The site on profilin poses a problem of mixed chemistry. Helices and neighbouring strands present a few nonpolar and aromatic side chains among many acidic and basic ones, so a binder has to cover greasy surface while accommodating the charges around it. Profilin is an actin-binding protein, and the design set against it is a helical minibinder of 89 residues. All structures and changes in binding described here come from computation, and none has been checked by experiment.

The target sequence is: MSQLHNLLLDSLLGTKHIDSAALIKLQEKSLCVTSPGFNIMPSDIQTLVNGFAKNPLQTRREGLYFKEKDYKCVRADDYSLYAKNGNTGVVVVKTRLHLLVATYVAGMYPSICVEATEKLGEYLRKKGN

The starting binder is: MLRRIKDRIRRKLERLAETNEEARDALESFLFGMDALLEAEAGGRLGFFSRRFIRDDIRAVRILQRFIGDDDPDAAELIRQLRRILASL

Structure prediction before any mutation:
Amino acid sequence: MSQLHNLLLDSLLGTKHIDSAALIKLQEKSLCVTSPGFNIMPSDIQTLVNGFAKNPLQTRREGLYFKEKDYKCVRADDYSLYAKNGNTGVVVVKTRLHLLVATYVAGMYPSICVEATEKLGEYLRKKGN
Amino acid sequence: MLRRIKDRIRRKLERLAETNEEARDALESFLFGMDALLEAEAGGRLGFFSRRFIRDDIRAVRILQRFIGDDDPDAAELIRQLRRILASL
């Protein structure tokens, strides 16, 4: 596991508007690194991968059952999924080799979560990841 | 201001969204994007958005035009404002 990947997760948490974050290897469907206490199960990883494998309209229709909560998917395309349940939410960004996952809870700004996660995703894409 | 335009568009669609799933999904995507923009504007962070996020906001408004009319003045003004933000990125 790269120390760079750990530093990138710390930068997301350092915004103070991301509750939990993880980096997932797409091909292996396994965790690279995860923030403390973000207990992502293999079924959660499969859910996120499937969210990008389906047609975006189908993903929005079906929603996202993640960590035992039903999230309404409010935006979906080939590169990103944004889903929410009340004041909580999940932002998922797909790169060539990874999924980047970030969550927010009540009191956190979704705009910052989205901006930070997408910018990190752009960085990873530029590096070939 | 973006907040007043957002509120006017929401009011135009909220009754239809109660019974029309397509309109409700379109409105929810629109409100998510607009609330994110307003949060960023209040914090002086409009420059942090990706160009793709702003283009997605514009697309959300164009989808809503299917329900409120292609000539709706609130939608037209909002697209103009979003394009100004996009040009500044």

In the starting model, the binder's second helix runs across the target from Arg60 to Ser111, the following loop lies by the target's Glu115 and Lys119, and the third helix faces its Arg75, Asp77 and Tyr82. Each trial makes one substitution in the best design so far and is judged against that design.

Adding glutamate in place of Arg52, in the binder's third helix, is predicted to make binding much weaker. The arginine forms salt bridges with the target's Asp77 and Glu118 and a hydrogen bond to its Ser80. With glutamate, no reliable arrangement of the complex emerges, but repulsion between neighbouring acids is a plausible cause.

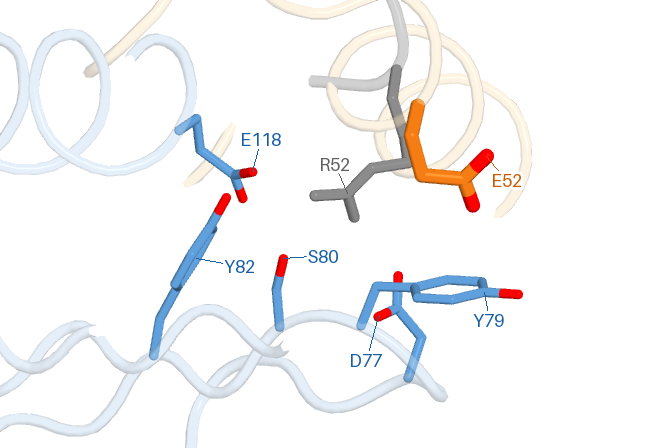
Glutamate (orange) in place of the binder's Arg52 (gray), with the target's Asp77, Ser80 and Glu118 among the residues in blue. In every panel, a dashed line is a polar contact in that particular model; a bond that most other predictions lack is treated as absent in the text.

Aspartate in place of Glu39, in the second helix, likely disfavors complex formation in the model. Glutamate lies against the target's Tyr109 and Ser111 and hydrogen-bonds to both the side chain and backbone of that serine. Aspartate only grazes these residues, and the backbone of binder Phe48 loses a hydrogen bond to target Lys119. The charge is unchanged, so the shorter reach seems responsible.

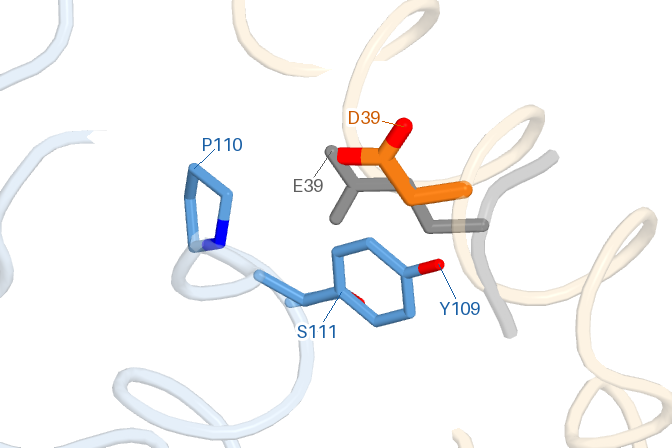
Aspartate in place of the binder's Glu39, beside the target's Tyr109, Pro110 and Ser111.

Incorporating glutamine in place of Phe53, in the third helix, is expected to reduce affinity. The phenyl ring rests on the target's Tyr82 and Val114, whereas glutamine leaves both for the target's Glu118. A polar amide is presumably poor cover for this hydrophobic patch.

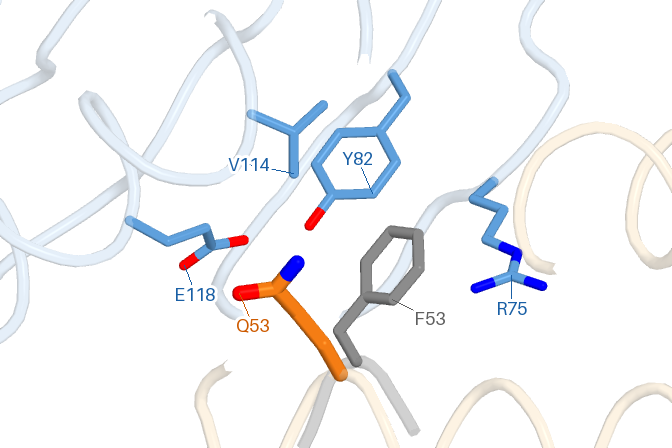
Glutamine in place of the binder's Phe53, with the target's Tyr82, Val114 and Glu118.

Adding glutamate in place of Phe53 should, by prediction, also make binding weaker. It too exchanges the target's Tyr82 and Val114 for Glu118, and a new hydrogen bond from binder Arg52 to Tyr82 does not compensate. The resemblance to glutamine suggests that lost nonpolar contact matters more than the added charge.

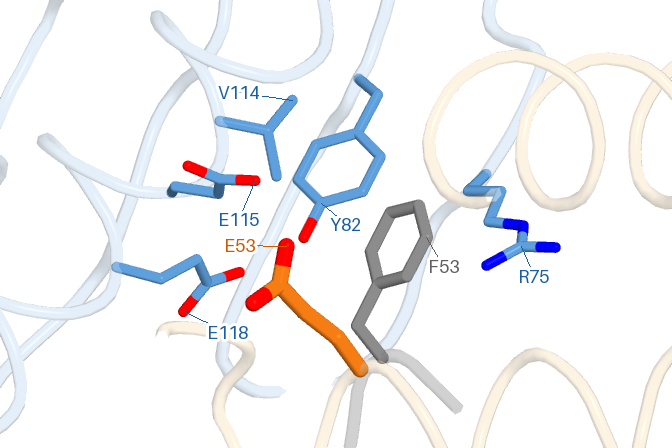
Glutamate in place of the binder's Phe53, with the target's Tyr82, Val114, Glu115 and Glu118.

Isoleucine in place of Arg52 likely disfavors complex formation strongly, according to the calculation, which again cannot place the binder with confidence. Isoleucine can reproduce neither the salt bridges to the target's Asp77 and Glu118 nor the hydrogen bond to Ser80. Removing the positive charge thus appears damaging even without reversing it.

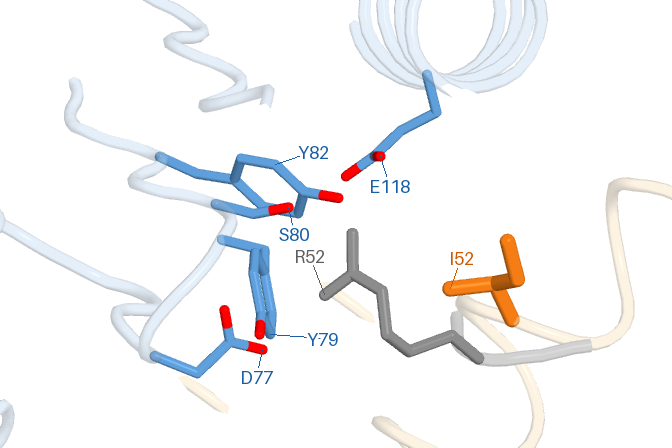
Isoleucine in place of the binder's Arg52, near the target's Asp77, Ser80 and Glu118.

Incorporating leucine in place of Phe32, in the second helix, is predicted to reduce affinity sharply. The ring contacts the target's Val74, Tyr82 and Val114, while the leucine variant yields no trustworthy structure of the complex. Leucine is also hydrophobic, so the breadth or flatness of the ring may be what counts.

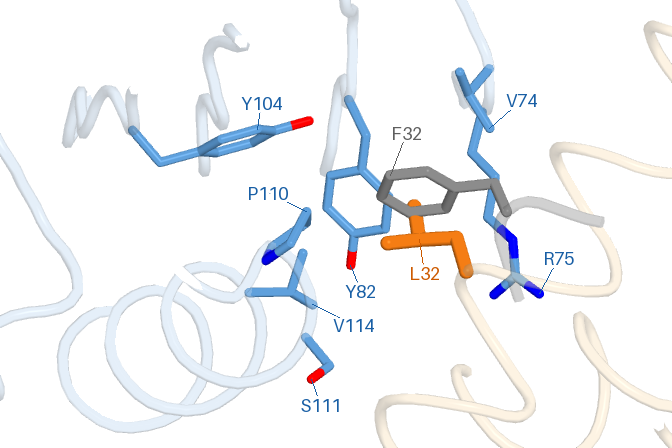
Leucine in place of the binder's Phe32, among target residues including Val74, Tyr82 and Val114.

Adding leucine in place of Ala36, a turn further along that helix, is expected to make binding much tighter. Alanine reaches only the target's Ser111, but leucine spans Pro110, Ser111 and Val114, apparently filling space that a methyl group leaves empty. Binder Phe32 trades target Val114 for Arg75, and binder Arg52 gains contact with target Tyr79. Leu36 is carried forward.

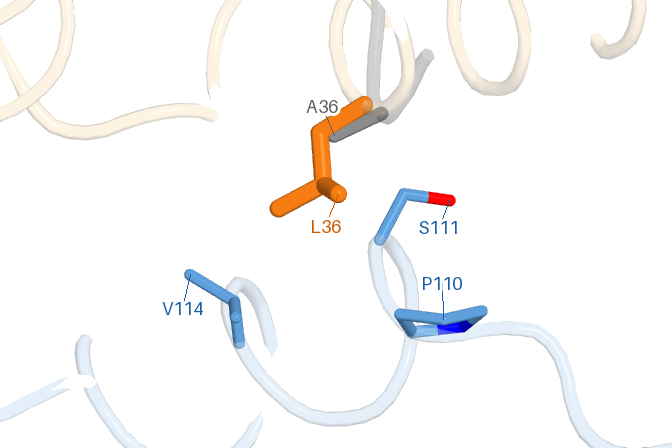
Leucine in place of the binder's Ala36, with the target's Pro110, Ser111 and Val114.

Histidine in place of Arg45, in the binder's loop, likely disfavors formation of the modelled complex. Arginine touches the target's Ile112, hydrogen-bonds to Ser111 and forms a salt bridge with Glu115. Histidine stays in contact with all of them, and binder Phe48 gains contact with target Lys119, but the bond to Ser111 goes and the salt bridge becomes a hydrogen bond. A shorter, mostly neutral side chain seems a poorer partner for the acid.

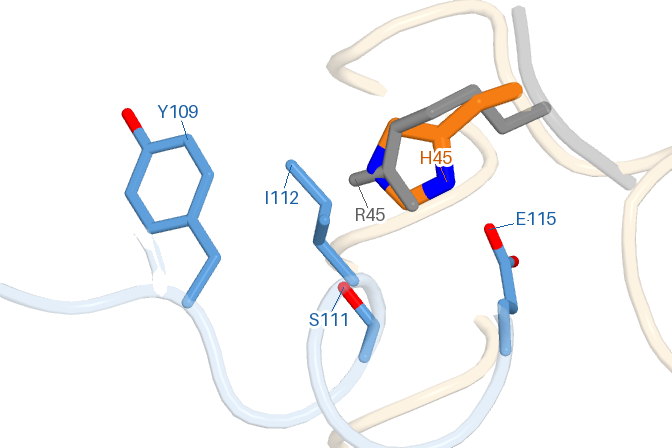
Histidine in place of the binder's Arg45, with the target's Ser111, Ile112 and Glu115.

Incorporating methionine in place of Phe53 is not expected to alter affinity appreciably. Methionine preserves the contacts with the target's Tyr82 and Val114, although binder Phe48 and Phe49 lose touch with target Glu115. Taken with the polar variants, this suggests that the position needs nonpolar bulk but not necessarily a ring. Phe53 stays.

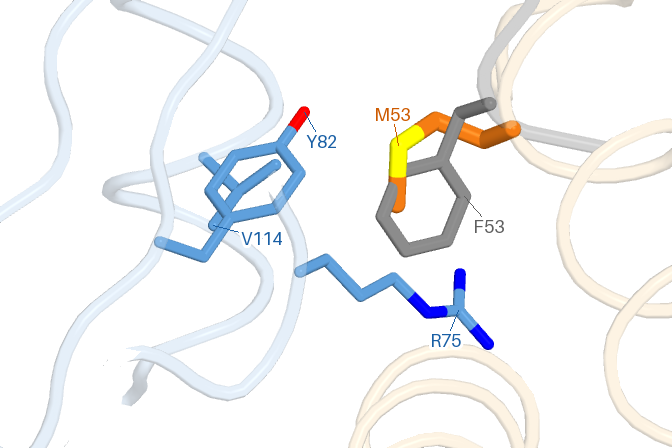
Methionine in place of the binder's Phe53, with the target's Arg75, Tyr82 and Val114.

Adding proline in place of Glu39 should make binding far weaker, by the model's estimate. Proline merely brushes the target's Ser111, giving up the hydrogen bonds there and the contact with Tyr109. Binder Asp25, Arg45 and Phe49 also lose interactions, with target Arg61, Ser111 and Glu115 respectively. Proline may disturb the helix as well as lacking reach, which would explain the wider damage.

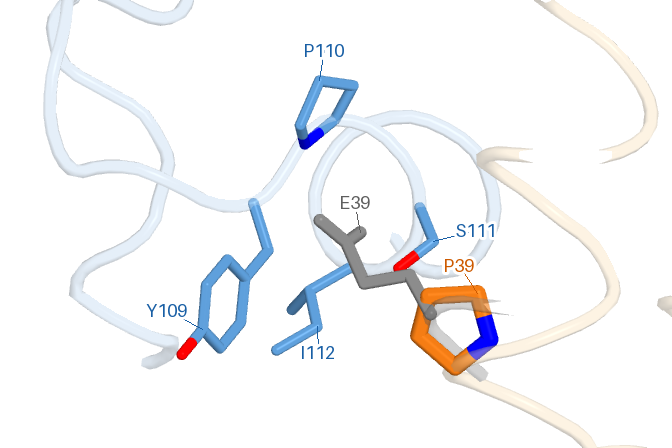
Proline in place of the binder's Glu39, near the target's Tyr109, Ser111 and Ile112.

Phenylalanine in place of Leu36 likely disfavors complex formation, and the predicted loss is large. The ring keeps the target's Ser111 and Val114 but misses Pro110, and binder Arg52 parts from target Tyr79. The space that accepts leucine seems ill shaped for a larger, rigid group.

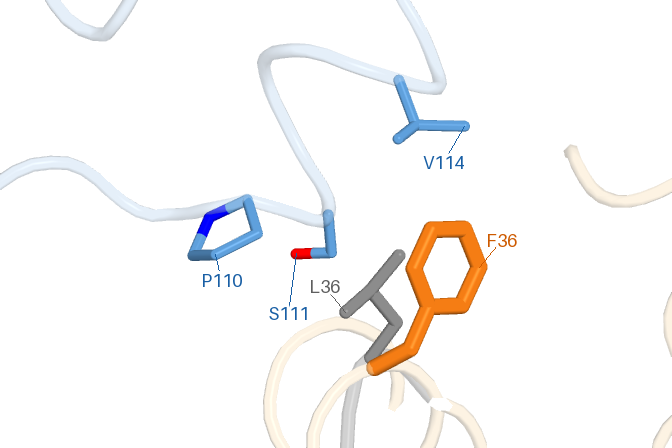
Phenylalanine in place of the binder's Leu36, with the target's Pro110, Ser111 and Val114.

Incorporating asparagine in place of Phe48, in the loop, is predicted to boost affinity. Both side chains lie against the target's Glu115, so the contacts do not explain the gain. A polar residue may simply suit these charged surroundings better than a phenyl ring. Asn48 joins Leu36 in the best design so far.

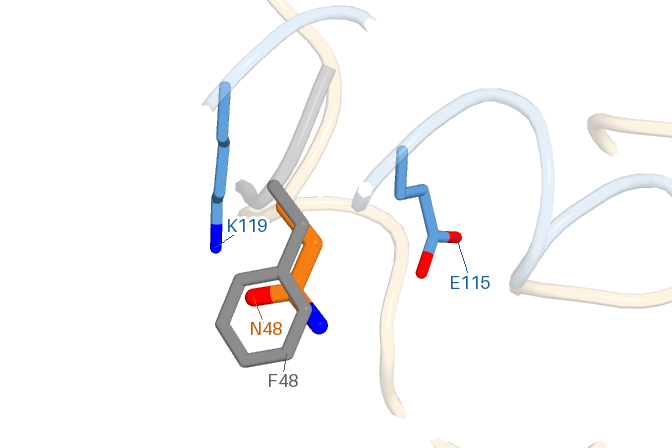
Asparagine in place of the binder's Phe48, with the target's Glu115 and Lys119.

Adding glutamate in place of Leu36 is expected to make binding much weaker. Glutamate hydrogen-bonds to the target's Ser111 but abandons Pro110 and Val114. Binder Glu39 loses its own hydrogen bonds to that serine, and binder Phe32 shifts from target Tyr82 to Pro110. Despite new contacts from the loop, an acid here appears to sacrifice nonpolar packing and compete with Glu39.

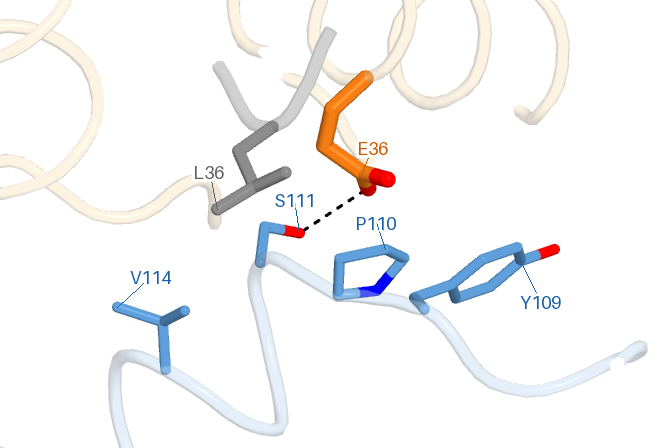
Glutamate in place of the binder's Leu36, with the target's Tyr109, Pro110, Ser111 and Val114.

Glutamate in place of Asn48 likely leaves complex formation about unaffected in the model. Asparagine touches the target's Glu115, while glutamate makes no persistent contact with the target. That contact therefore seems dispensable, consistent with a position where polarity matters more than any particular partner. Asn48 is retained.

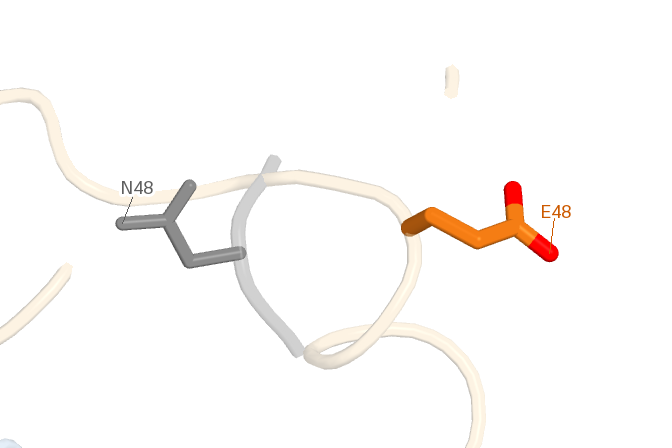
Glutamate in place of the binder's Asn48, with the earlier binder superposed on the new pose and no target residue near enough to draw.

Incorporating aspartate in place of Phe32 is predicted to reduce affinity greatly. Aspartate keeps the target's Val74 and forms salt bridges with Lys72 and Lys84, but gives up Arg75 and Tyr82. Binder Leu36, Asn48 and Phe53 pick up contacts, while Glu21, Asp25 and Ser29 lose polar links to target Arg61, Arg60 and Arg75 respectively. New charge pairs apparently cannot replace the ring.

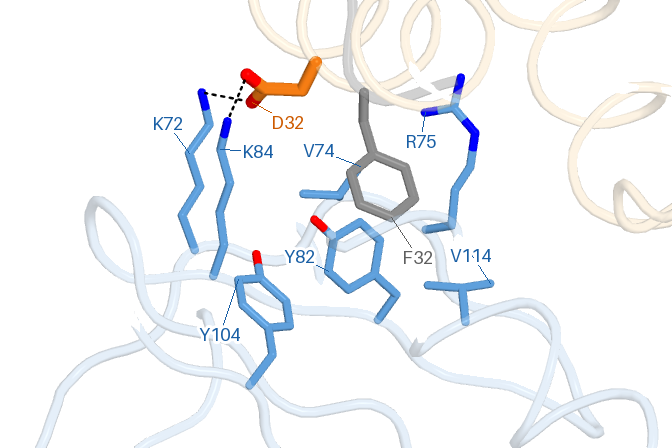
Aspartate in place of the binder's Phe32, among target residues including Lys72, Val74, Tyr82 and Lys84.

Adding serine in place of Leu36 should make binding far weaker, according to the prediction. Like the original alanine, serine reaches only the target's Ser111, leaving Pro110 and Val114. Binder Phe32 moves from target Arg75 back to Val114, and binder Ser29 gains a hydrogen bond to the target's backbone while Glu21 loses its salt bridge. The result supports the idea that leucine works by filling a nonpolar space.

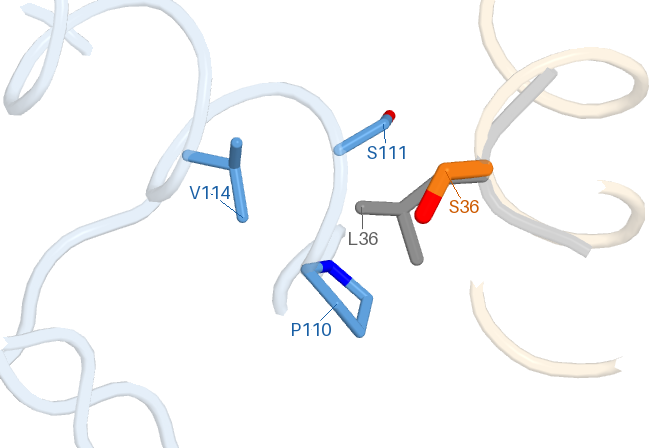
Serine in place of the binder's Leu36, with the target's Pro110, Ser111 and Val114.

Isoleucine in place of Phe32 likely disfavors complex formation, by a wide computed margin. Of the target's Val74, Arg75 and Tyr82, it retains only Val74, and a new contact between binder Leu36 and Tyr82 does not make up the difference. As with leucine, a branched aliphatic group seems unable to cover what the ring does.

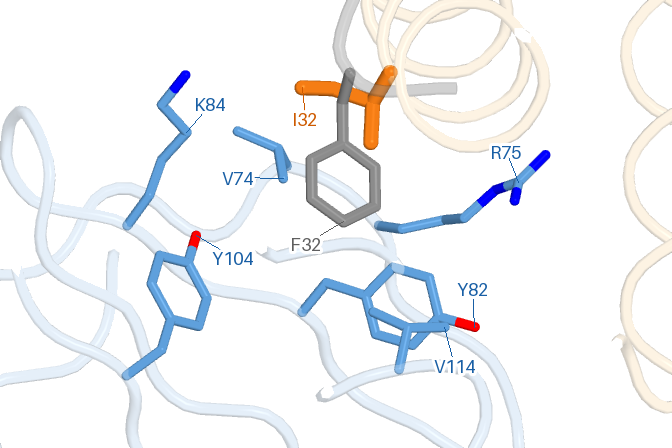
Isoleucine in place of the binder's Phe32, among target residues including Val74, Arg75 and Tyr82.

Incorporating threonine in place of Ser50, in the loop, is expected to boost affinity. Serine scarcely reaches the target's Glu122, whereas threonine settles against Glu118, Lys119 and Glu122, and binder Arg45 adds close contact with target Glu115. The extra methyl group plausibly meets the hydrocarbon stems of these charged side chains. Thr50 is carried forward.

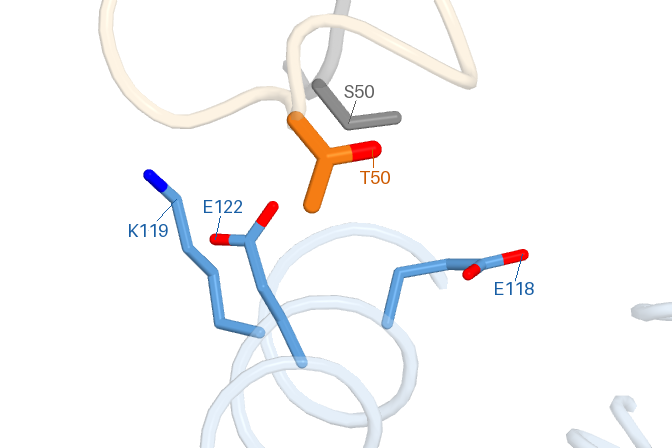
Threonine in place of the binder's Ser50, with the target's Glu118, Lys119 and Glu122.

Adding tryptophan in place of Asp56, in the third helix, is predicted to make binding essentially no different. Aspartate sits near the like charge of the target's Asp77. Tryptophan removes that pairing and spreads over the target's Arg75, Ala76, Asp77, Ser80 and Tyr82, while binder Arg59 gains a salt bridge to Asp77. Binder Phe32 loses contact with target Arg75, but the contacts do not clearly explain why so much added surface brings no benefit. Asp56 stays.

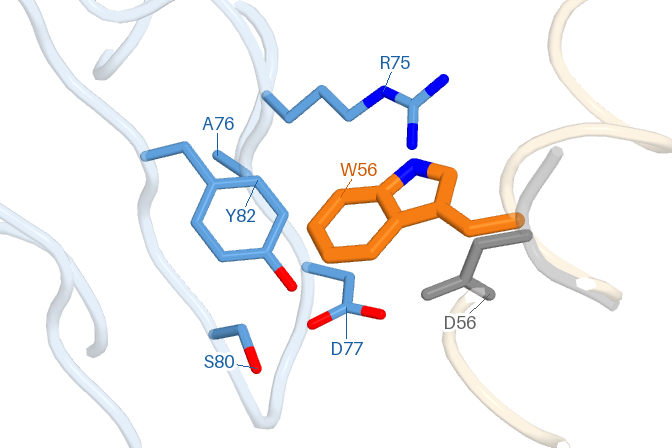
Tryptophan in place of the binder's Asp56, with the target's Arg75, Ala76, Asp77, Ser80 and Tyr82.

The best design overall carries leucine in place of Ala36, asparagine in place of Phe48 and threonine in place of Ser50. Its interface is modelled with confidence, and it is predicted to bind far more tightly than the starting design.

Its sequence is: MLRRIKDRIRRKLERLAETNEEARDALESFLFGMDLLLEAEAGGRLGNFTRRFIRDDIRAVRILQRFIGDDDPDAAELIRQLRRILASL

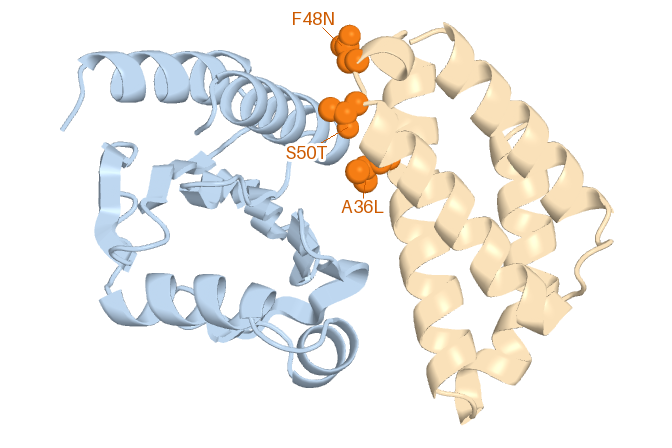
The whole final complex, with the target in pale blue, the binder in pale orange and the side chains that differ from the start as orange spheres.

The predictions favor a binder that covers the target's Val74, Tyr82, Pro110 and Val114 with closely fitted nonpolar groups: phenylalanine at binder position 32, leucine at 36, and phenylalanine or methionine at 53. Around this core, they favor arginine at 52 for the target's Asp77 and Glu118, arginine at 45 for Glu115, and the full reach of glutamate at 39 for Ser111. In the loop, they prefer a polar residue at 48 and threonine at 50, against the target's helix near Lys119. They argue against polar or acidic groups in the core, aliphatic replacements at 32, side chains much smaller or bulkier than leucine at 36, shortening or proline at 39, and loss of either arginine's charge. Extra contacts alone, whether salt bridges at 32 or a large ring at 56, are not predicted to tighten binding.